A tryptophan next to a small alanine, on a helix lined with leucines, marks the binding site on this TIGR02444 family protein from Pseudomonas. The binder is a helical minibinder of 63 residues. All structures and binding effects described here are computed predictions, not measurements.

Target sequence: MCLLLCGAWLEQRGVAYTFERVQALQLLARPWRTQVVEPLRQVRVQWRTMAQQDTQLASLRERVKTLEMEAERALLMRLETLAQAWPINEGVGQYGWLEGLATEAANLDHDALQRLRVVVANT

Starting binder sequence: MSRSERNARIDRIADAYLEGLARQNPERGRRMAREYRRRRARGEPAIEAFIAILMLAMPARLN

Co-folded model of the target and the binder:
């Protein structure tokens, strides 16, 4: 999801799409998602049923959801900082970001993005 | 690429994303799809509407 949002921002700003730039974003995103975001997601998922029967655990689970969101926002900030070195309004080549990032985003965020990978492959 | 072509491209991408979201959480997927369509019907460019629903779909709003 963060890679898709970043890609949409880059297209909106007119940043030229290149393979090297996509790779840089993916290399930055992959370890953060694997080591920070995904562990928080697993805790949130594991506690879902138990929290329905335990008010204290439900409260803790809401805090875990907040941490997961903050971890995603931190990733967006890191991606934005990386991308700030790239020129905006280049006029050519700003399209393709969403397609170029869709496969990696689907691999990192398996659930919601699986269908997007199919659509992108057919274009 | 024309404005119409850019919008059509983003509409297809948004539809695929929203379908995937609905498979995980049908009610959430329906809400986000309604919001996307509402923005597009008001004339909002597809890229702006898509950014808005991506922001709304942040994990803190997931079950």
């Amino acid at each position: 999801m963060c890679l898709l949002l970043c890609g949409a921002w880059l297209e909106q700003r007119g940043v030229a799409y290149t393979f090297e730039r996509v790779q840089a974003l993916q290399l930055l995103a992959r370890p953060w998602r694997t080591q920070v975001v995904e562990p928080l997601r697993q805790v949130r998922v594991q506690w879902r049923t138990m929290a329905q029967q335990d008010t204290q655990l439900a409260s803790l689970r809401e805090r875990v959801k907040t941490l997961e969101m903050e971890a995603e926002r931190a990733l967006l900030m890191r991606l934005e900082t990386l991308a700030q070195a790239w020129p905006i309004n280049e006029g050519v080549g700003q399209y393709g970001w969403l397609e170029g990032l869709a496969t990696e985003a689907a691999n990192l965020d398996h659930d919601a993005l699986q269908r997007l990978r199919v659509v992108v492959a057919n274009t | 690429m024309s404005r119409s072509e850019r919008n059509a491209r983003i509409d297809r991408i948004a539809d695929a994303y929203l379908e995937g979201l609905a498979r995980q959480n049908p009610e959430r997927g329906r809400r986000m799809a309604r919001e996307y369509r509402r923005r597009r019907a008001r004339g909002e460019p597809a890229i702006e509407a898509f950014i808005a629903i991506l922001m709304l779909a942040m994990p803190a709003r997931l079950n």

At the start, the binder's third helix lays I47, I51, L54, M55 and M58 along the target's first helix, from M1 to Q12. Binder I13, A16, Y17 and F50 cover a neighboring patch formed by target L98, L113, L116 and V119. Salt bridges join binder R9 to target E11 and E99, and binder E19 to target R115. Each candidate is made from the reference, the best design so far, and compared with it.

Candidate 1 changes I to V at position 51 and is predicted to bind worse. In the third helix, the isoleucine rests against target A8 and Q12. With valine, the model finds no reliable placement for the binder. Valine is only one carbon shorter, which suggests that the full reach of isoleucine is needed to cover the small A8. The starting design remains the reference.

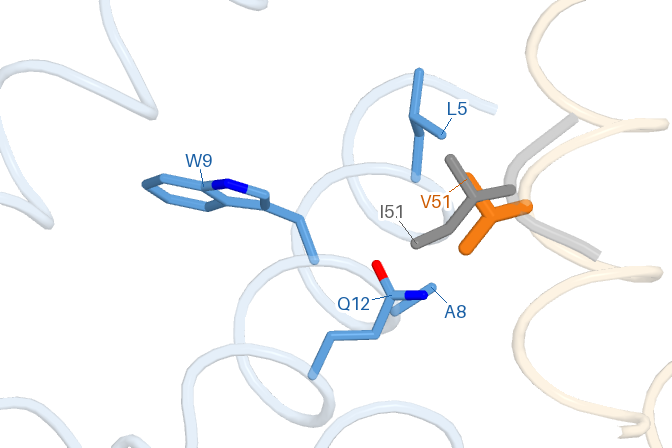
I to V at position 51 beside target L5, A8, W9 and Q12, with the old side chain gray, the new one orange and the target's residues blue. The close-ups each come from a single predicted structure, whose polar contacts are dashed; only those that persist from model to model count as bonds in the text.

Candidate 2 changes A to D at position 57 and is a better predicted binder. The alanine, late in the third helix, only grazes target M1, whereas aspartate sits against it. Elsewhere, binder I47 reaches target E11, P59 meets target M69, and the backbone of N63 hydrogen-bonds to target R61. Binder R6 loses target Y95, and A16 loses target R115. Aspartate forms no salt bridge, so the benefit may come from a shift in how the binder sits. This becomes the reference.

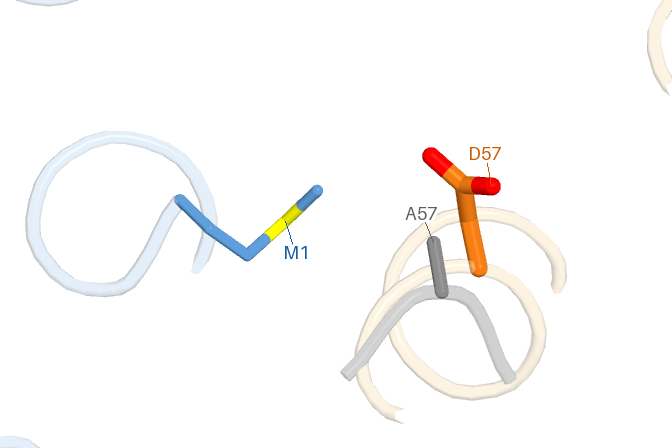
A to D at position 57, next to target M1.

Candidate 3 pairs A to N at position 16 with I to T at position 51, and the predicted effect is negative. In the first helix, asparagine keeps the alanine's contact with target V119. Threonine hydrogen-bonds to target Q12 but gives up the isoleucine's nonpolar contact with A8 and Q12, and binder Y17 loses target L4. Both changes put polar groups on a largely hydrophobic surface, and either could be responsible. Neither is kept.

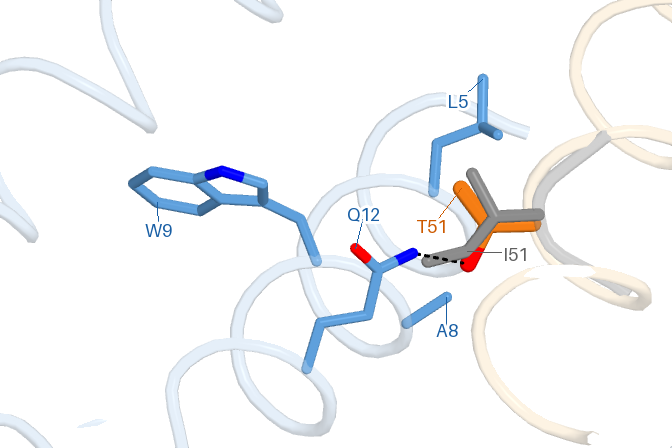
I to T at position 51, with target L5, A8, W9 and Q12.

Candidate 4, with I to L at position 47 and M to E at position 55, is predicted to bind better. Both lie in the third helix and keep their partners: leucine touches target A8, E11 and Q12, and glutamate lies against target L5, as its carbon stem allows. Binder R6 regains its contact and hydrogen bond with target Y95. Such similar contacts do not show which change helps. Both pass into the new reference.

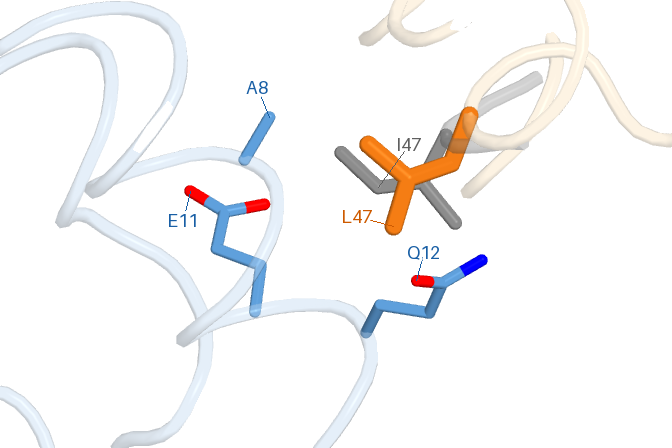
I to L at position 47, facing target A8, E11 and Q12.

Candidate 5 combines R to I at position 9, A to L at position 16, F to W at position 50 and R to N at position 61. It is far less likely to bind, by the model, which cannot settle on a bound arrangement. Isoleucine cannot make the arginine's salt bridges to target E11 and E99. Leucine and tryptophan add bulk near target V119 and L98, respectively, and asparagine shortens a loop side chain that touched target M1. Lost charge pairing and crowding are both plausible causes. The reference stands.

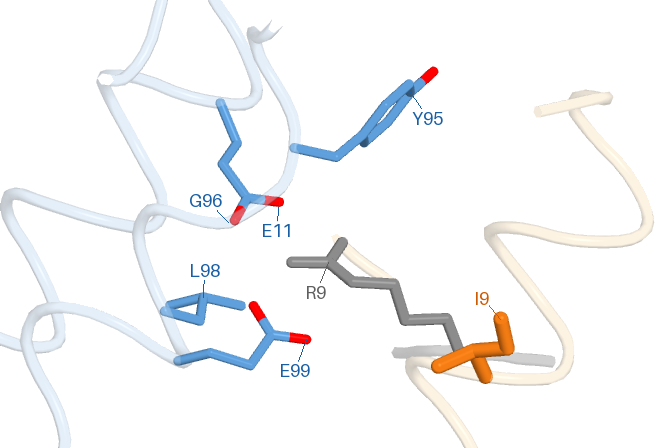
R to I at position 9, with the variant laid onto the earlier design's pose, near target E11, Y95, G96, L98 and E99.

Candidate 6 changes D to V at position 57 and N to D at position 63, and is a much poorer predicted binder. Valine lies against target M1, which the aspartate only brushes in the reference. At the end of the binder's tail, the backbone of residue 63 keeps its hydrogen bonds to target R44 and R61 but loses the one to R48. Binder M58 also leaves target M69, and binder R61 leaves target M1. The tail appears to sit less well, and the pair is set aside.

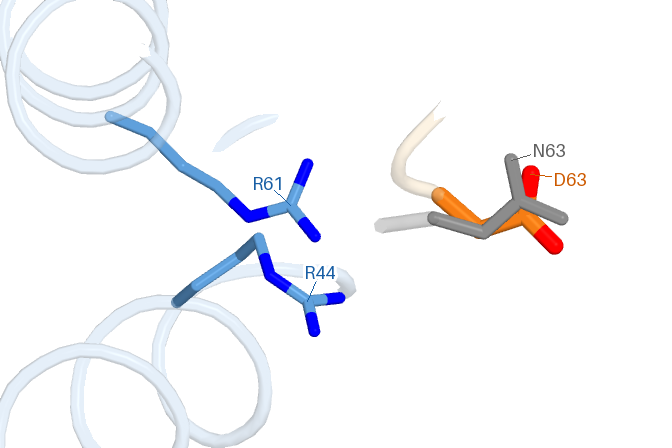
N to D at position 63, with target R44 and R61.

Candidate 7 has D to V at position 57, P to I at position 59, L to N at position 62 and N to D at position 63. The predicted effect is positive. At the end of the third helix, the proline touched target M69, while isoleucine rests on target R73 and hydrogen-bonds to it through the backbone. In the tail, the leucine lay against target R44, E68 and M69; asparagine stays on R44 and hydrogen-bonds to E68. V57 only skims target M1, and the backbone of D63 binds target R48 and R61 but lets go of R44.

Nearby, binder M58 trades target M69 for C2 and E72, and binder R61 leaves target M1 and hydrogen-bonds to the backbone of target E62. This design differs from candidate 6 only at positions 59 and 62, so those changes together account for the reversal. Removing proline may free the backbone to settle, and asparagine probably suits these charged surroundings better than leucine. All four changes enter the reference.

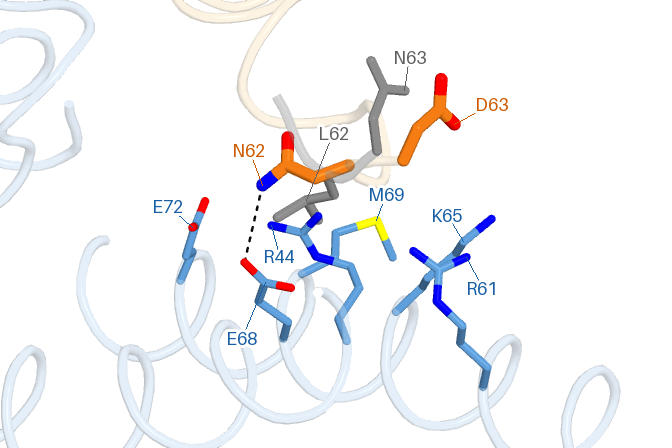
L to N at position 62 and N to D at position 63, among target R44, R61, K65, E68, M69 and E72.

Candidate 8 changes R to E at position 31, and predicted binding is about the same. Neither side chain makes lasting contact with the target from this spot on the second helix, which probably explains why reversing the charge matters so little. A close approach between the positive charges of binder R61 and target K65 disappears without evident benefit. The reference is unchanged.

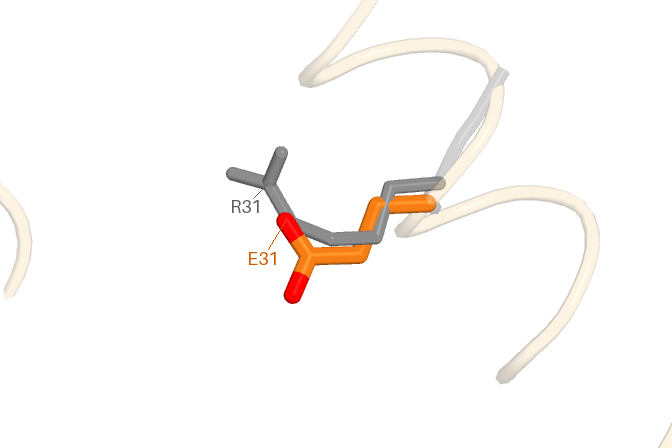
R to E at position 31, with no target residue close enough to be drawn.

Candidate 9 brings Y to K at position 17, E to D at position 19, L to I at position 54 and A to I at position 60. It is predicted to bind much worse. The tyrosine spans target M1, L4 and L113, whereas lysine touches L4 and A102. The shorter aspartate loses the salt bridge to target R115. Isoleucine at 54 keeps target L4 and L5 but misses M1, and isoleucine at 60, in the tail, loses the alanine's faint contact with target M69. Binder A16 also comes away from target L116 and V119. Thinner hydrophobic coverage is a likely cause, though no single change can be blamed, and none is retained.

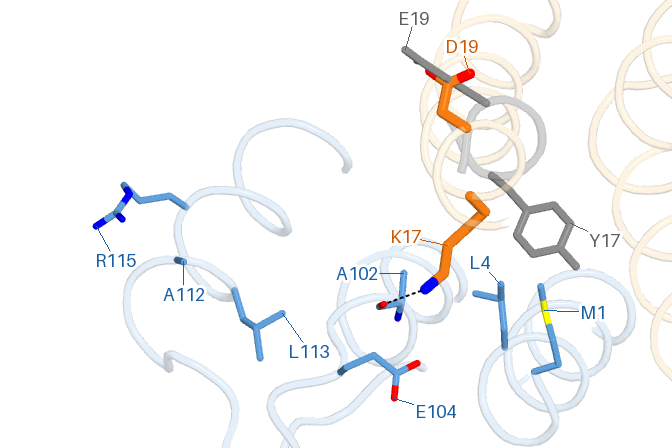
Y to K at position 17 and E to D at position 19, with target M1, L4, A102, E104, A112, L113 and R115.

Candidate 10 changes D to N at position 63, and the predicted effect is neutral. The backbone hydrogen bonds to target R48 and R61 persist, and asparagine adds one to target K65. This residue seems to hold on mainly through its backbone, leaving the side chain's charge of little consequence. The reference keeps D63.

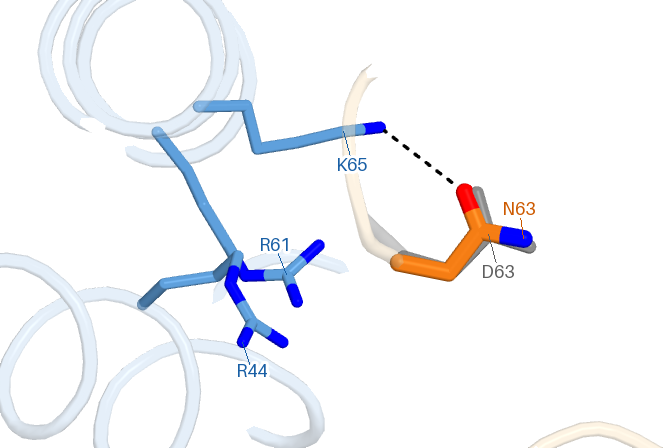
D to N at position 63, near target R44, R61 and K65.

Candidate 11, R to E at position 6, is about as likely to bind as the reference, by the model. Both side chains lean on target Y95 from the start of the first helix, so a long carbon stem may be all this contact needs. Binder R61 again moves away from target K65. R6 stays.

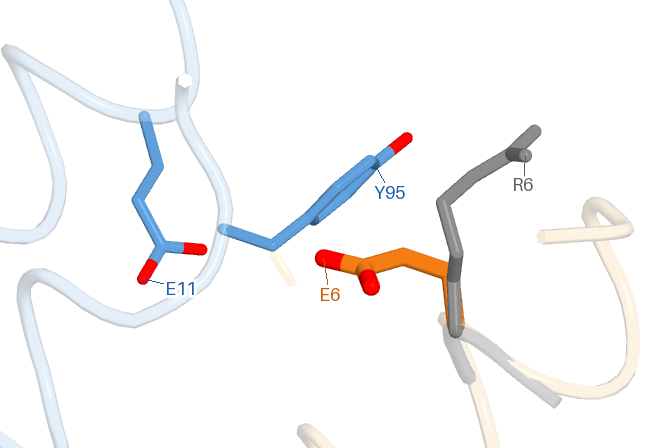
R to E at position 6, beside target E11 and Y95.

Candidate 12 changes A to L at position 16 and L to F at position 47, and is a far poorer predicted binder. In the reference, the alanine nestles against target R115, L116 and V119, and the leucine against A8, E11 and Q12. With the larger residues, no dependable complex emerges. Either may be too bulky for a place where the helices already meet closely. Both are dropped.

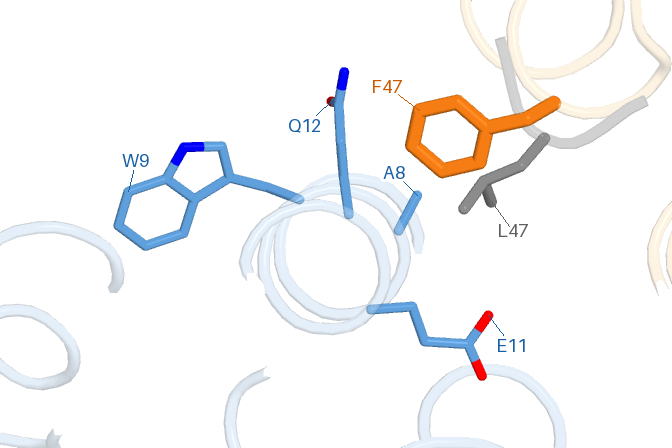
L to F at position 47, with target A8, W9, E11 and Q12.

Candidate 13 combines A to E at position 16, Q to S at position 24, I to A at position 51 and E to T at position 55. The predicted effect is strongly negative, and the binder's placement becomes uncertain. Glutamate brings bulk and charge toward target L116 and V119, while serine replaces a glutamine that only brushes target D109 and A112. Alanine removes most of the side chain covering target A8, W9 and Q12. Threonine is probably too short to copy E55, which in the reference touches target L5 and hydrogen-bonds to W9. These effects cannot be separated, and the reference holds.

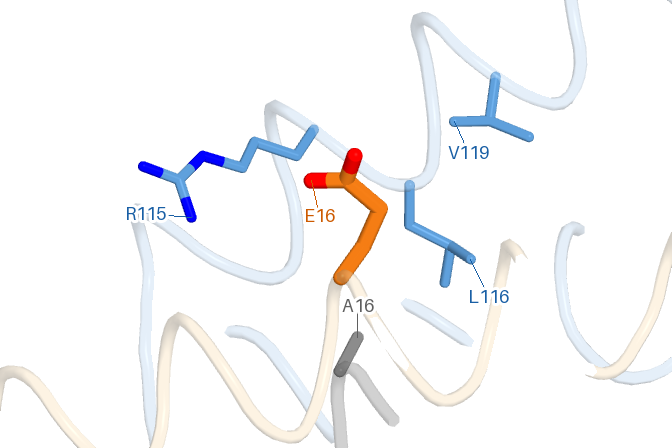
A to E at position 16, facing target R115, L116 and V119.

Candidate 14, with R to L at position 9 and L to Q at position 54, is predicted to bind far worse. The binder adopts a different pose. Residue 9 exchanges its salt bridges to target E11 and E99 for contact with L5 and W9. Residue 54 leaves target M1, L4 and L5 and merely grazes A106 and N107. Removing a charged anchor and a hydrophobic one together may leave too little to hold the original orientation. Neither change is carried forward.

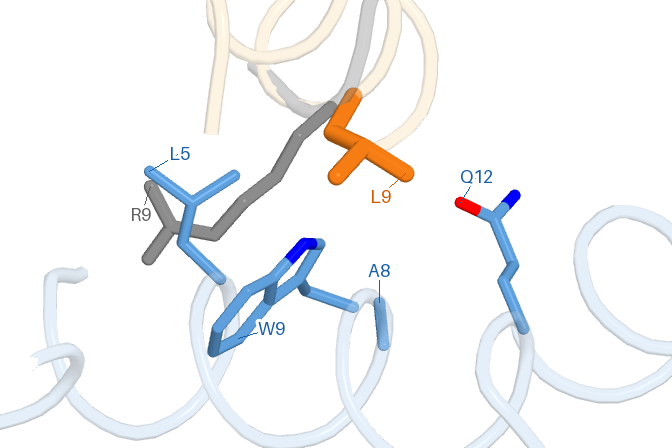
R to L at position 9, with the old binder laid onto the new pose, near target L5, A8, W9 and Q12.

Candidate 15 changes E to Y at position 19 and is a comparable predicted binder. Tyrosine gives up the salt bridge to target R115 but still lies against that residue, and binder M1 gains contact with target Y95. Aromatic rings pair well with arginine, so the ring may compensate, or the salt bridge may contribute little. The reference keeps E19.

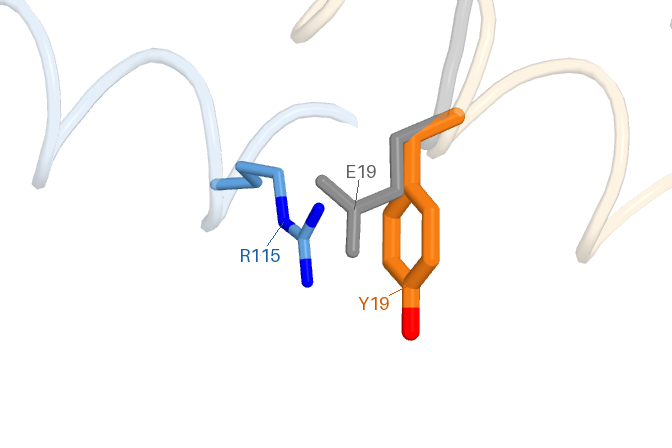
E to Y at position 19, against target R115.

Candidate 16 changes I to F at position 51 and is much less likely to bind, by the model. The isoleucine fits against target A8, W9 and Q12, but phenylalanine yields no convincing bound structure. Its rigid ring is probably too large for the space. Together with the valine result, this suggests a close fit that tolerates neither less bulk nor more. I51 stays.

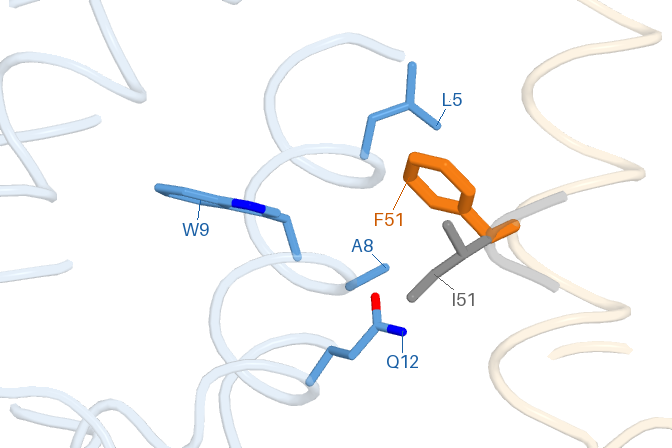
I to F at position 51, with target L5, A8, W9 and Q12.

The best design overall is candidate 7, which carries L47, E55, V57, I59, N62 and D63. It is predicted to bind far better than the starting design, and its modelled interface is confident.

Final binder sequence: MSRSERNARIDRIADAYLEGLARQNPERGRRMAREYRRRRARGEPALEAFIAILELVMIARND

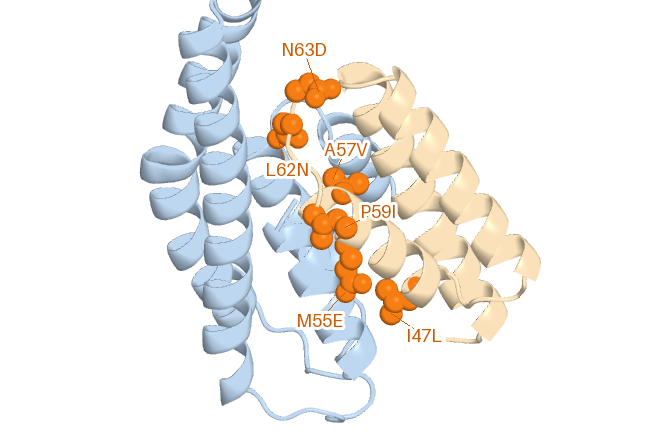
The whole final complex, with the target pale blue, the binder pale orange and the side chains that differ from the start shown as orange spheres.

The predictions favor closely fitted, medium-sized aliphatic side chains along the target's first helix. The clearest case is isoleucine at binder position 51, over target A8, W9 and Q12, flanked by leucines at 47 and 54. On the neighboring patch, the favored design keeps I13 and F50 against target L98, a small alanine at 16 against L116 and V119, and an aromatic Y17 bridging M1, L4 and L113. Around this core, the predictions favor R9 paired with target E11 and E99, and E55 beside target W9. In the tail they favor I59 together with a polar N62, meeting target R73 and E68. Apart from position 51, these preferences rest on grouped changes or on contacts alone.

Binder positions 6, 19, 31 and 63 each tolerate the substitution tested alone, with little predicted effect. The model argues against shrinking or enlarging residue 51 and, less directly, against adding bulk at 16, 47 or 50, putting polar groups into the hydrophobic core, or removing the positive charge at 9.